Interviewer: Which surface of the target does the binder cover?

Designer: A patch of helix, strand and loop, with both hydrophobic and charged side chains, on bacterial 2-amino-4-hydroxy-6-hydroxymethyldihydropteridine pyrophosphokinase. All structures and binding outcomes here are computer predictions, not measurements.

Interviewer: The target's sequence is MVICYLGLGSNLGNRRRNIKLAVKKIDTLKATRIIEKSKMFDFPSVGGPAGQRNYLNAALKIQTRLSASNLLKKLKKLEDELGRVKSVRFGPRVIDLDILLYGDKSIKTKDLTIPHSRLFCRDFVIKPLKEVL

The starting binder, with 86 residues, is SDDHMEVFKYLLGIAKRKLGLVPKEEKILKKESVKEYIEEYIKEHGSSPKSKKLGKLAKKALKLAESNKDNNKEIIKILKKMLKIV

Co-folded model of the target and the binder:
């Protein structure tokens, strides 16, 4: 079992409902259990078209037997199932799911960077994560 | 506080390079400058228990990052502890 930390974000539709549904779906993943959930925090969008809604961001502490690679695959599938819209770069998103930390491991592949690249420089990642560490 | 977060972000930059998580073209911070910065921060803010704990963790993380040993797990553990404080 590995302790992992996930980032969740939404700035399209009912943002709170989107995050709550994602949390429920993550809890149903194979060999995965939610240990702790952060509050949801409201942040300005970054790098997108002007006039985008603020992001609602949260973090999860989970326990899993999934590898980092397999966990990533399942999270990307959940994003698609929950209505991720492929639009302009940095456009609005129904749900965005990221692996922030996977145990104490350092991982860098084409598709996966752990610790997550934004963990180190974005308040919308750090503030929710602090609540579940 | 914002000052504690600045120390944390500074150390994260060094840790990212040690962990191989940054592009090759990014500027490399000088290790002696980072050490002096952390020590000065501890002097200026070391009166609180939180600042003392953060300073001790920062010194330990810097020592591990300067080492030639494979200690990436230890560095990540310390960064998690620092995140709880800041």
């Amino acid at each position: 079992m590995v302790i992992c930390y996930l980032g969740l974000g939404s700035n399209l539709g009912n943002r709170r409902r989107n995050i709550k549904l994602a949390v429920k779906k993550i809890d149903t993943l194979k060999a995965t259990r939610i240990i702790e959930k952060s509050k949801m925090f409201d942040f300005p969008s970054v790098g997108g078209p002007a006039g985008q809604r603020n992001y609602l961001n949260a973090a999860l502490k989970i326990q899993t037997r999934l590898s980092a690679s397999n966990l990533l695959k399942k999270l990307k599938k959940l994003e698609d199932e929950l209505g991720r819209v492929k639009s302009v770069r940095f456009g609005p998103r129904v749900i965005d799911l990221d692996i922030l930390l996977y145990g104490d491991k350092s991982i860098k592949t084409k598709d996966l960077t752990i610790p997550h690249s934004r963990l180190f420089c974005r308040d919308f990642v750090i503030k929710p994560l602090k609540e579940v560490l | 506080s914002d000052d504690h977060m600045e120390v944390f972000k500074y150390l994260l930059g060094i840790a990212k390079r040690k962990l191989g998580l940054v592009p090759k073209e990014e500027k490399i911070l000088k290790k002696e400058s980072v050490k002096e910065y952390i020590e000065e921060y501890i002097k200026e803010h070391g009166s609180s228990p939180k600042s003392k704990k953060l300073g001790k963790l920062a010194k330990k993380a810097l020592k591990l990052a300067e080492s030639n040993k494979d200690n990436n797990k230890e560095i990540i553990k310390i960064l998690k502890k620092m995140l709880k404080i800041v």

The first trial gives the binder alanine in place of Leu12, lysine in place of Ile76 and histidine in place of Lys77. What happens?

Designer: The start has no reliable placement, so their original contacts are unknown. Predicted affinity decreases. The variant also lacks a placement, leaving the cause unclear.

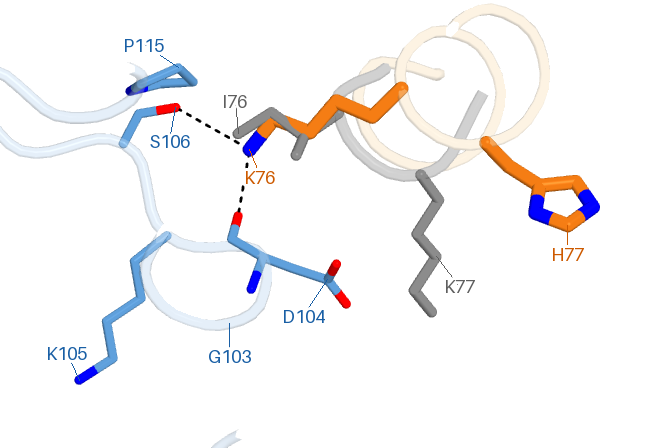
Lysine 76 and histidine 77 near target Asp104 and Pro115, with old side chains gray, new ones orange and target residues blue. Each close-up shows one of several predicted models, with close polar atoms joined by dashes; the discussion ignores those that don't recur across predictions.

Interviewer: Methionine in place of Glu26 and isoleucine in place of Leu83?

Designer: These sit in a loop and helix 4, again without known contacts. Predicted affinity increases, and both edits stay. The binder now settles, with Ile83 against target Lys130 and Leu133. Met26 makes no lasting contact, so isoleucine's fit is the likelier cause.

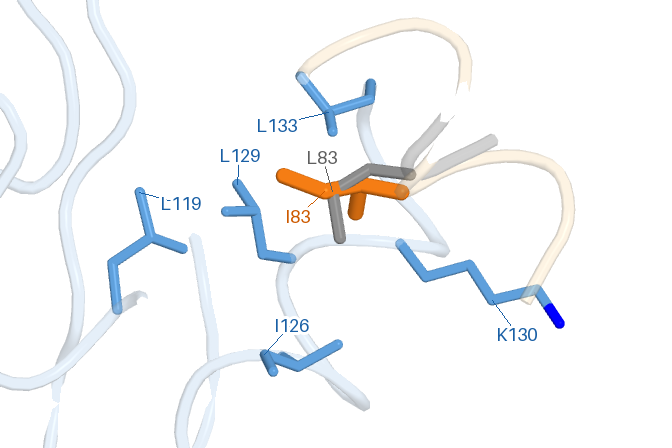
Isoleucine 83 near target Lys130 and Leu133.

Interviewer: Arginine in place of Lys73, threonine in place of Ile76 and glutamate in place of Lys77?

Designer: All three helix 4 residues touch target Asp104, and Ile76 also meets target Ser106 and Pro115. Predicted affinity decreases against the best design so far. The placement becomes uncertain, perhaps because glutamate repels the aspartate and threonine offers less hydrophobic surface.

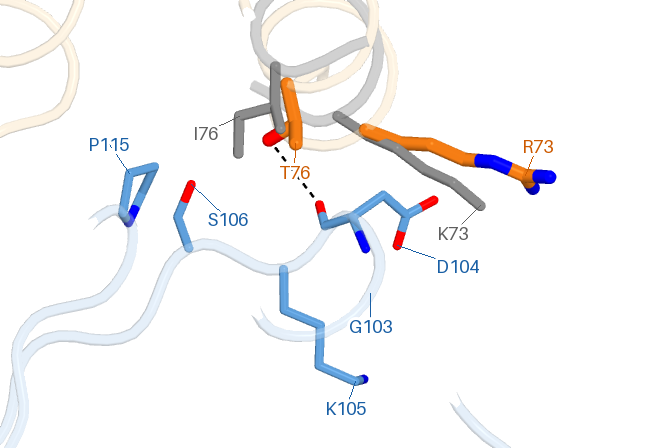
Arginine 73 and threonine 76 near target Asp104 and Pro115.

Interviewer: Methionine in place of Lys73 and arginine in place of Ile76?

Designer: The originals lie on that same target loop. There is a large decrease in predicted affinity, and no dependable placement. Losing a positive charge near target Asp104, or adding one against target Pro115, could be responsible.

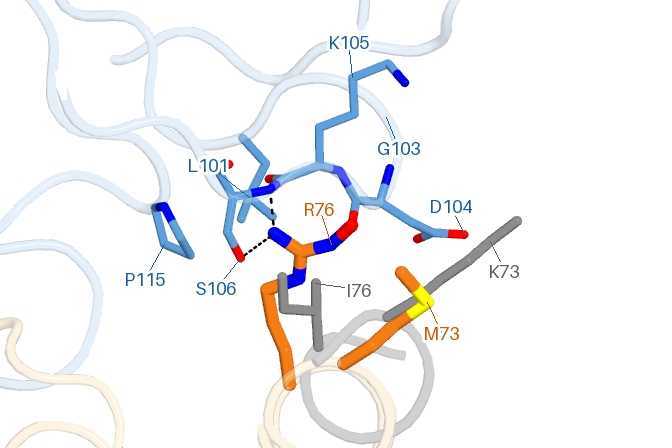
Methionine 73 and arginine 76 near target Asp104 and Pro115.

Interviewer: Tyrosine in place of Phe8, alanine in place of Leu12 and arginine in place of Lys77?

Designer: On helix 1, Phe8 touches target Ile126 and Leu12 target Phe120, while Lys77 meets target Asp104. Predicted affinity increases, so all are kept. Tyr8 hydrogen-bonds to the backbone of target Leu119, Arg77 forms a salt bridge with target Asp104, and binder Lys9 gains one with target Asp123. Ala12 still touches target Phe120, and its smallness may let the helix sit closer.

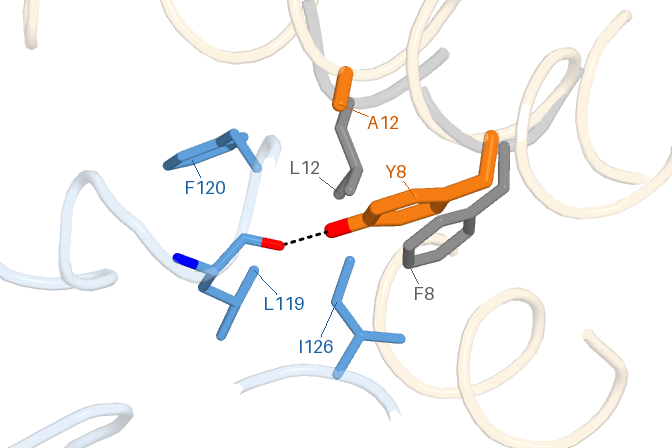
Tyrosine 8 and alanine 12 near target Leu119, Phe120 and Ile126.

Interviewer: Tyrosine in place of Leu79, leucine in place of Lys80 and valine in place of Ile85?

Designer: Leu79 rests on target Phe120, and Ile85 grazes target Lys130. Lys80 lies along target Leu101 and Leu133, bonding to target Asp104 and the Gly103 backbone. Predicted affinity decreases sharply. The binder shifts, and of these contacts only Leu133 survives. Leucine cannot make lysine's polar bonds, and tyrosine may be too bulky.

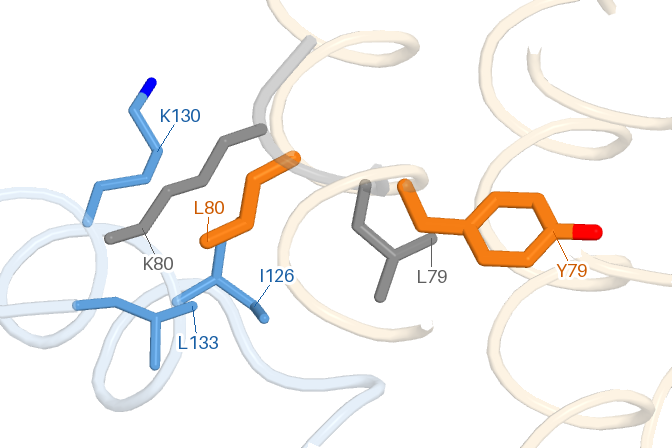
Tyrosine 79 and leucine 80 with target Ile126, Lys130 and Leu133, the old binder overlaid on the new pose.

Interviewer: Histidine in place of Lys9, leucine in place of Ile76 and lysine in place of Arg77?

Designer: Lys9 and Arg77 pair with target Asp123 and Asp104, and Ile76 covers target Asp104 through Ser106, plus Pro115. The decrease in predicted affinity is large. Both salt bridges go, and Leu76 keeps only target Pro115, so charge and shape probably both suffer.

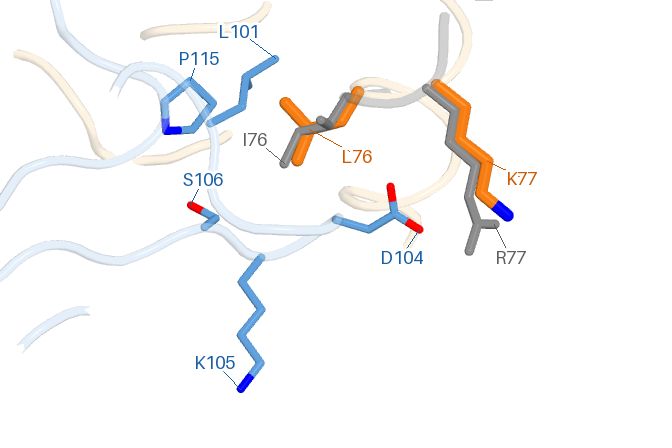
Leucine 76 and lysine 77 near target Asp104 and Pro115.

Interviewer: Arginine in place of Lys16, valine in place of Leu19 and glutamate in place of Arg77?

Designer: Lys16 and Leu19, on helix 1, both touch target Phe120, and Arg77 pairs with target Asp104. Predicted affinity decreases greatly. Arg16 just brushes target Cys121, and the other two lose contact. Charge reversal at 77 and lost packing are plausible causes.

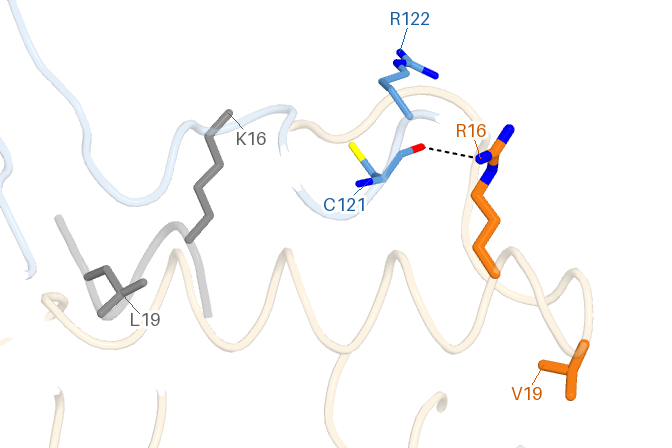
Arginine 16 and valine 19 with target Cys121 and Arg122, the old binder overlaid on the new pose.

Interviewer: Aspartate in place of Glu25 and aspartate in place of Ser48?

Designer: Both are loop residues without lasting target contact. Predicted affinity increases, and the pair carries forward. Neither aspartate engages the target, so the contacts don't explain it.

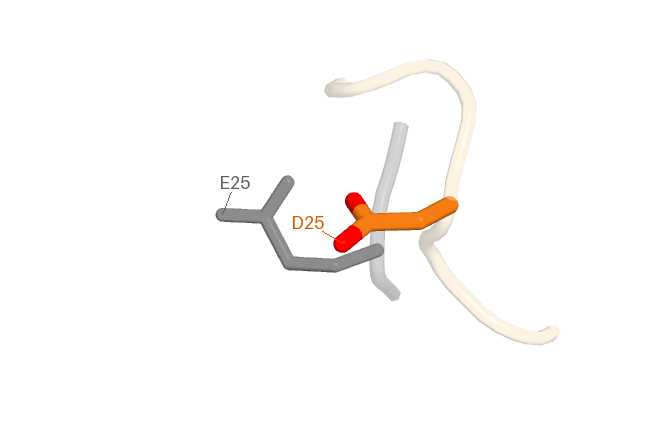
Aspartate 25, with no target residue near enough to draw.

Interviewer: Glutamate in place of Lys80 and leucine in place of Ile83?

Designer: Lys80 pairs with target Asp104, and Ile83 nestles against target Leu119, Lys130 and Leu133. A steep decrease in predicted affinity follows, with no reliable placement. Glutamate probably repels the aspartate, though leucine's different branching may contribute.

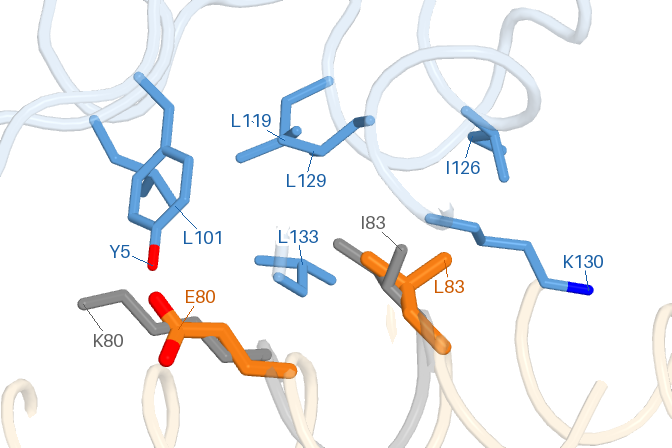
Glutamate 80 and leucine 83 near target Leu101, Leu119 and Leu133.

Interviewer: Asparagine in place of Leu29, lysine in place of Ile76 and asparagine in place of Lys80?

Designer: Leu29 is a loop residue off the interface, and the others hold the target's Asp104 loop. Predicted affinity decreases heavily and the binder no longer settles, plausibly from giving up hydrophobic packing and a salt bridge together.

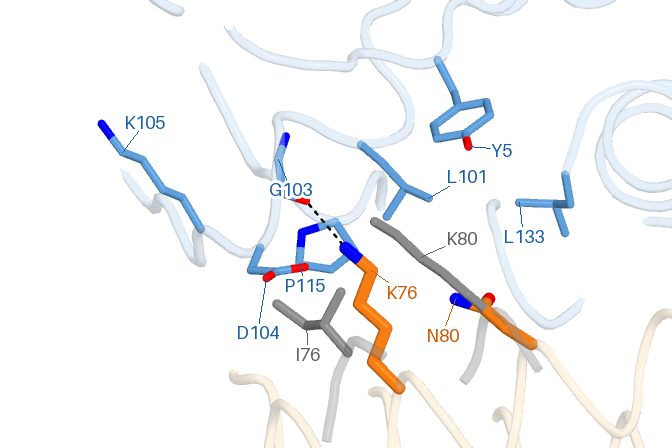
Lysine 76 and asparagine 80 near target Asp104, Pro115 and Leu133.

Interviewer: Phenylalanine in place of Leu21, valine in place of Ile76 and arginine in place of Lys84?

Designer: Leu21, in a loop, touches target Thr113, Ile114 and Phe120. Ile76 covers the Asp104 loop, and Lys84 meets target Leu133. Predicted affinity decreases. Arg84 keeps its contact, but Phe21 disengages and the shorter Val76 misses target Lys105 and Ser106, suggesting poorer packing.

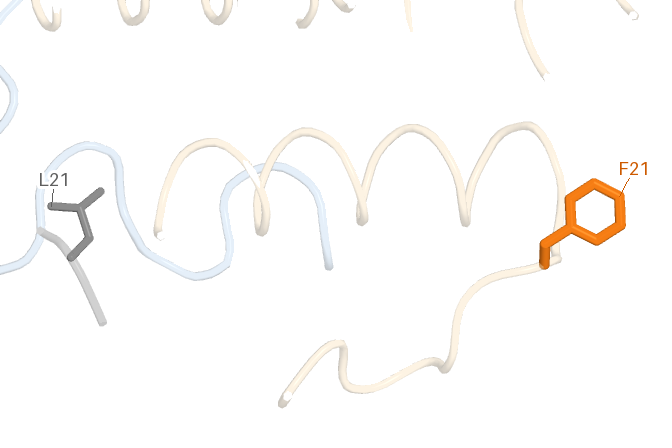
Phenylalanine 21, the old binder overlaid on the new pose, with no target residue near enough to draw.

Interviewer: Alanine in place of Ser51, aspartate in place of Asn68 and leucine in place of Val86?

Designer: Only the terminal Val86 reaches the target, skimming Ile126 and Lys130. Predicted affinity increases, making this the best design so far. Leu86 makes a backbone hydrogen bond to target Lys130, and binder Ile83 gains target Ile126. The helix end may be better seated, though the remote edits could matter too.

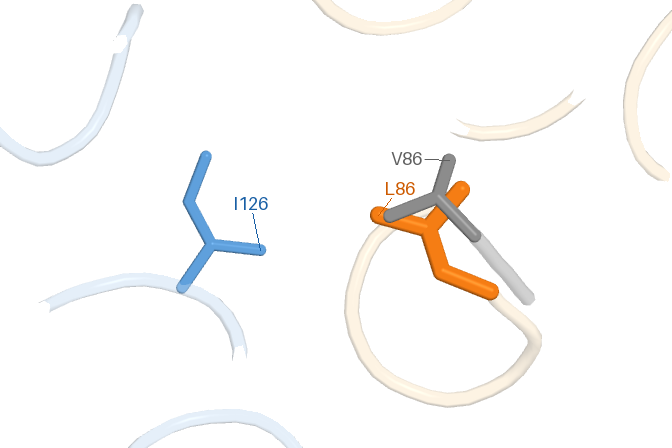
Leucine 86 near target Ile126.

Interviewer: Glutamine in place of Met5, leucine in place of Ile76 and methionine in place of Arg77?

Designer: Met5, on helix 1, touches target Ile126, and the others hold the Asp104 loop. Predicted affinity decreases steeply. Gln5 hydrogen-bonds to target Asp123, but Leu76 covers less, Met77 disengages and binder Lys80 loses its salt bridge. The weakened hold on that loop probably outweighs the new bond.

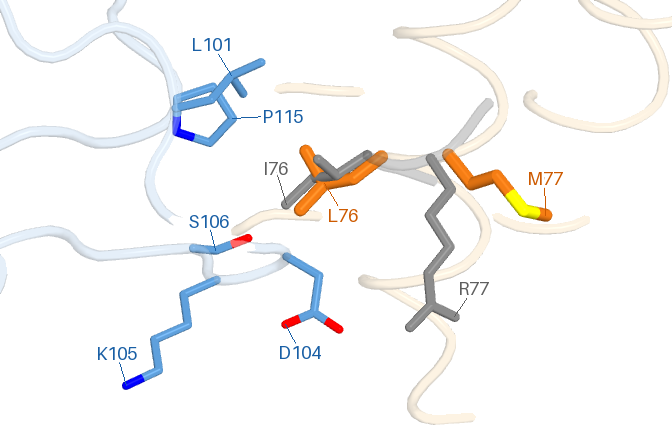
Leucine 76 and methionine 77 near target Asp104 and Pro115.

Interviewer: Glutamate in place of Tyr8 and asparagine in place of Lys9?

Designer: Tyr8 bonds to target Leu119 and lies on target Phe120 and Ile126, while Lys9 pairs with target Asp123. The result is a large decrease in predicted affinity and an uncertain placement. Helix 1 likely misses the ring and the positive charge.

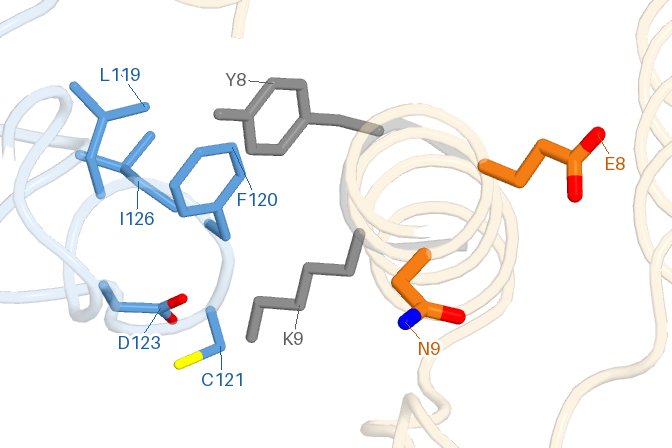
Glutamate 8 and asparagine 9, overlaid on the earlier pose, near target Phe120 and Asp123.

Interviewer: Serine in place of Ala12 and glutamate in place of Lys84?

Designer: Ala12 touches target Phe120, and Lys84 touches target Leu133 and bonds to its backbone. Predicted affinity is essentially unchanged, and the edits are not kept. Both packing contacts persist without that bond, suggesting that serine is small enough and the charge at 84 matters little.

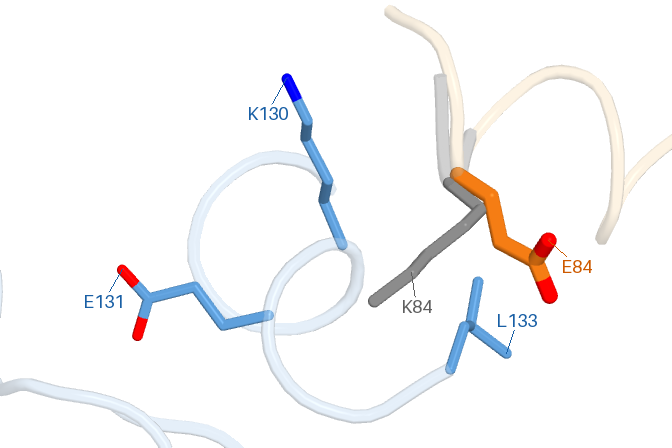
Glutamate 84 near target Lys130, Glu131 and Leu133.

Interviewer: Tyrosine in place of Lys16, leucine in place of Ile76 and arginine in place of Lys84?

Designer: Lys16 lies on target Ser117 and Phe120, Ile76 on the Asp104 loop, and Lys84 on target Leu133. Predicted affinity decreases by a wide margin. Tyr16 bonds to the backbone of target His116, but binder Tyr8 loses its hydrogen bond and Leu76 again covers less. The new ring may displace helix 1.

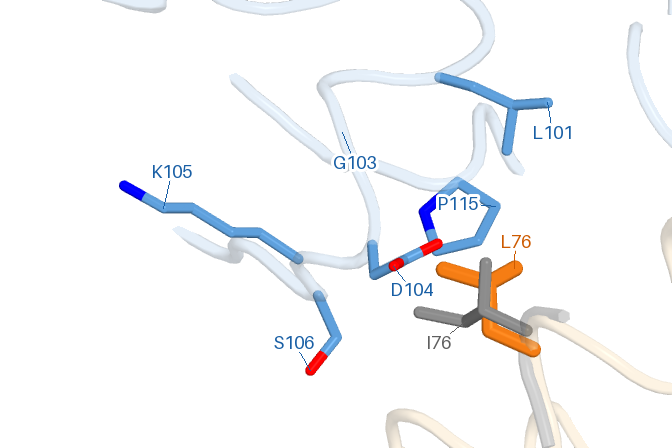
Leucine 76 near target Asp104, Lys105, Ser106 and Pro115.

Interviewer: Alanine in place of Leu11, glutamine in place of Leu21 and lysine in place of Glu44?

Designer: Only Leu21 contacts the target, at Lys108 and Phe120. Predicted affinity increases, and all three stay. Gln21 touches target Thr113 and Phe120 and hydrogen-bonds to the backbone of target Pro115. Leucine's side chain cannot make that bond, so it is a likely contributor.

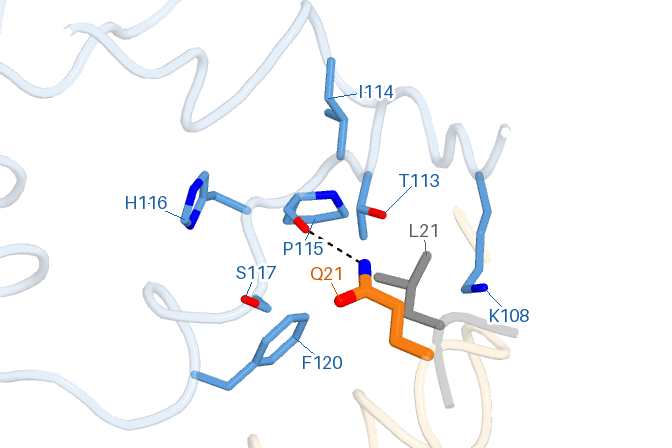
Glutamine 21 near target Thr113, Pro115 and Phe120.

Interviewer: Phenylalanine in place of Tyr8, leucine in place of Ala12 and leucine in place of Ile83?

Designer: Tyr8 bonds to target Leu119, Ala12 touches target Phe120, and Ile83 fills a patch including target Leu119 and Ile126. Predicted affinity decreases sharply. Phe8 lacks the hydroxyl for that bond, and Leu83 loses both those neighbours. Leu12 still meets target Phe120 but may crowd it.

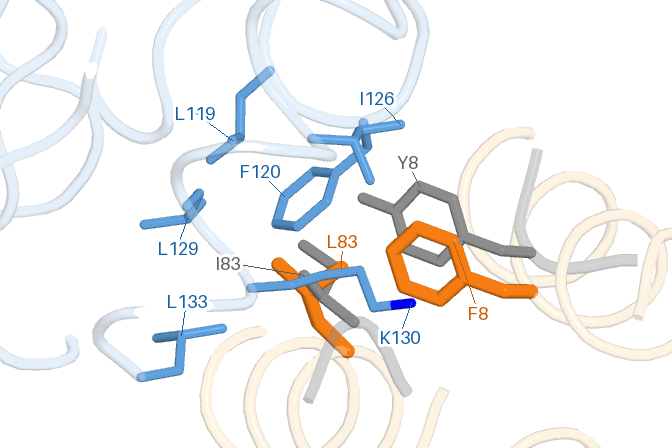
Phenylalanine 8 and leucine 83 near target Leu119, Phe120 and Ile126.

Interviewer: Which design is best overall?

Designer: The one that gained Ala11, Gln21 and Lys44. Its modelled interface is confident, and its predicted affinity is far above the start's. Its sequence is SDDHMEVYKYAAGIAKRKLGQVPKDMKILKKESVKEYIEEYIKKHGSDPKAKKLGKLAKKALKLAESDKDNNKEIIRILKKMIKIL

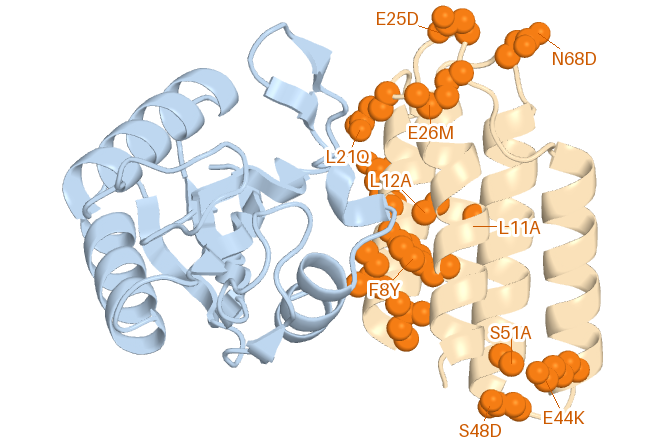
The final complex, target pale blue and binder pale orange, with side chains changed from the start as orange spheres.

Interviewer: What does this target want from a binder?

Designer: Edits always came in groups, so individual preferences are inferences. The predictions favor helices 1 and 4 closing around target Phe120, with tyrosine at 8 to pack and hydrogen-bond, a small residue at 12, and Lys16, Leu19 and Leu79 alongside. Glutamine at 21 suits the nearby target backbone.

They favor positive charges facing the target's aspartates: Lys9 for Asp123, and Arg77 and Lys80 for Asp104. Isoleucine suits both 76, against target Pro115, and 83, against the hydrophobic patch around target Leu133. They disfavor acidic or neutral replacements for those charges, polar residues at 76, and even leucine at 76 or 83.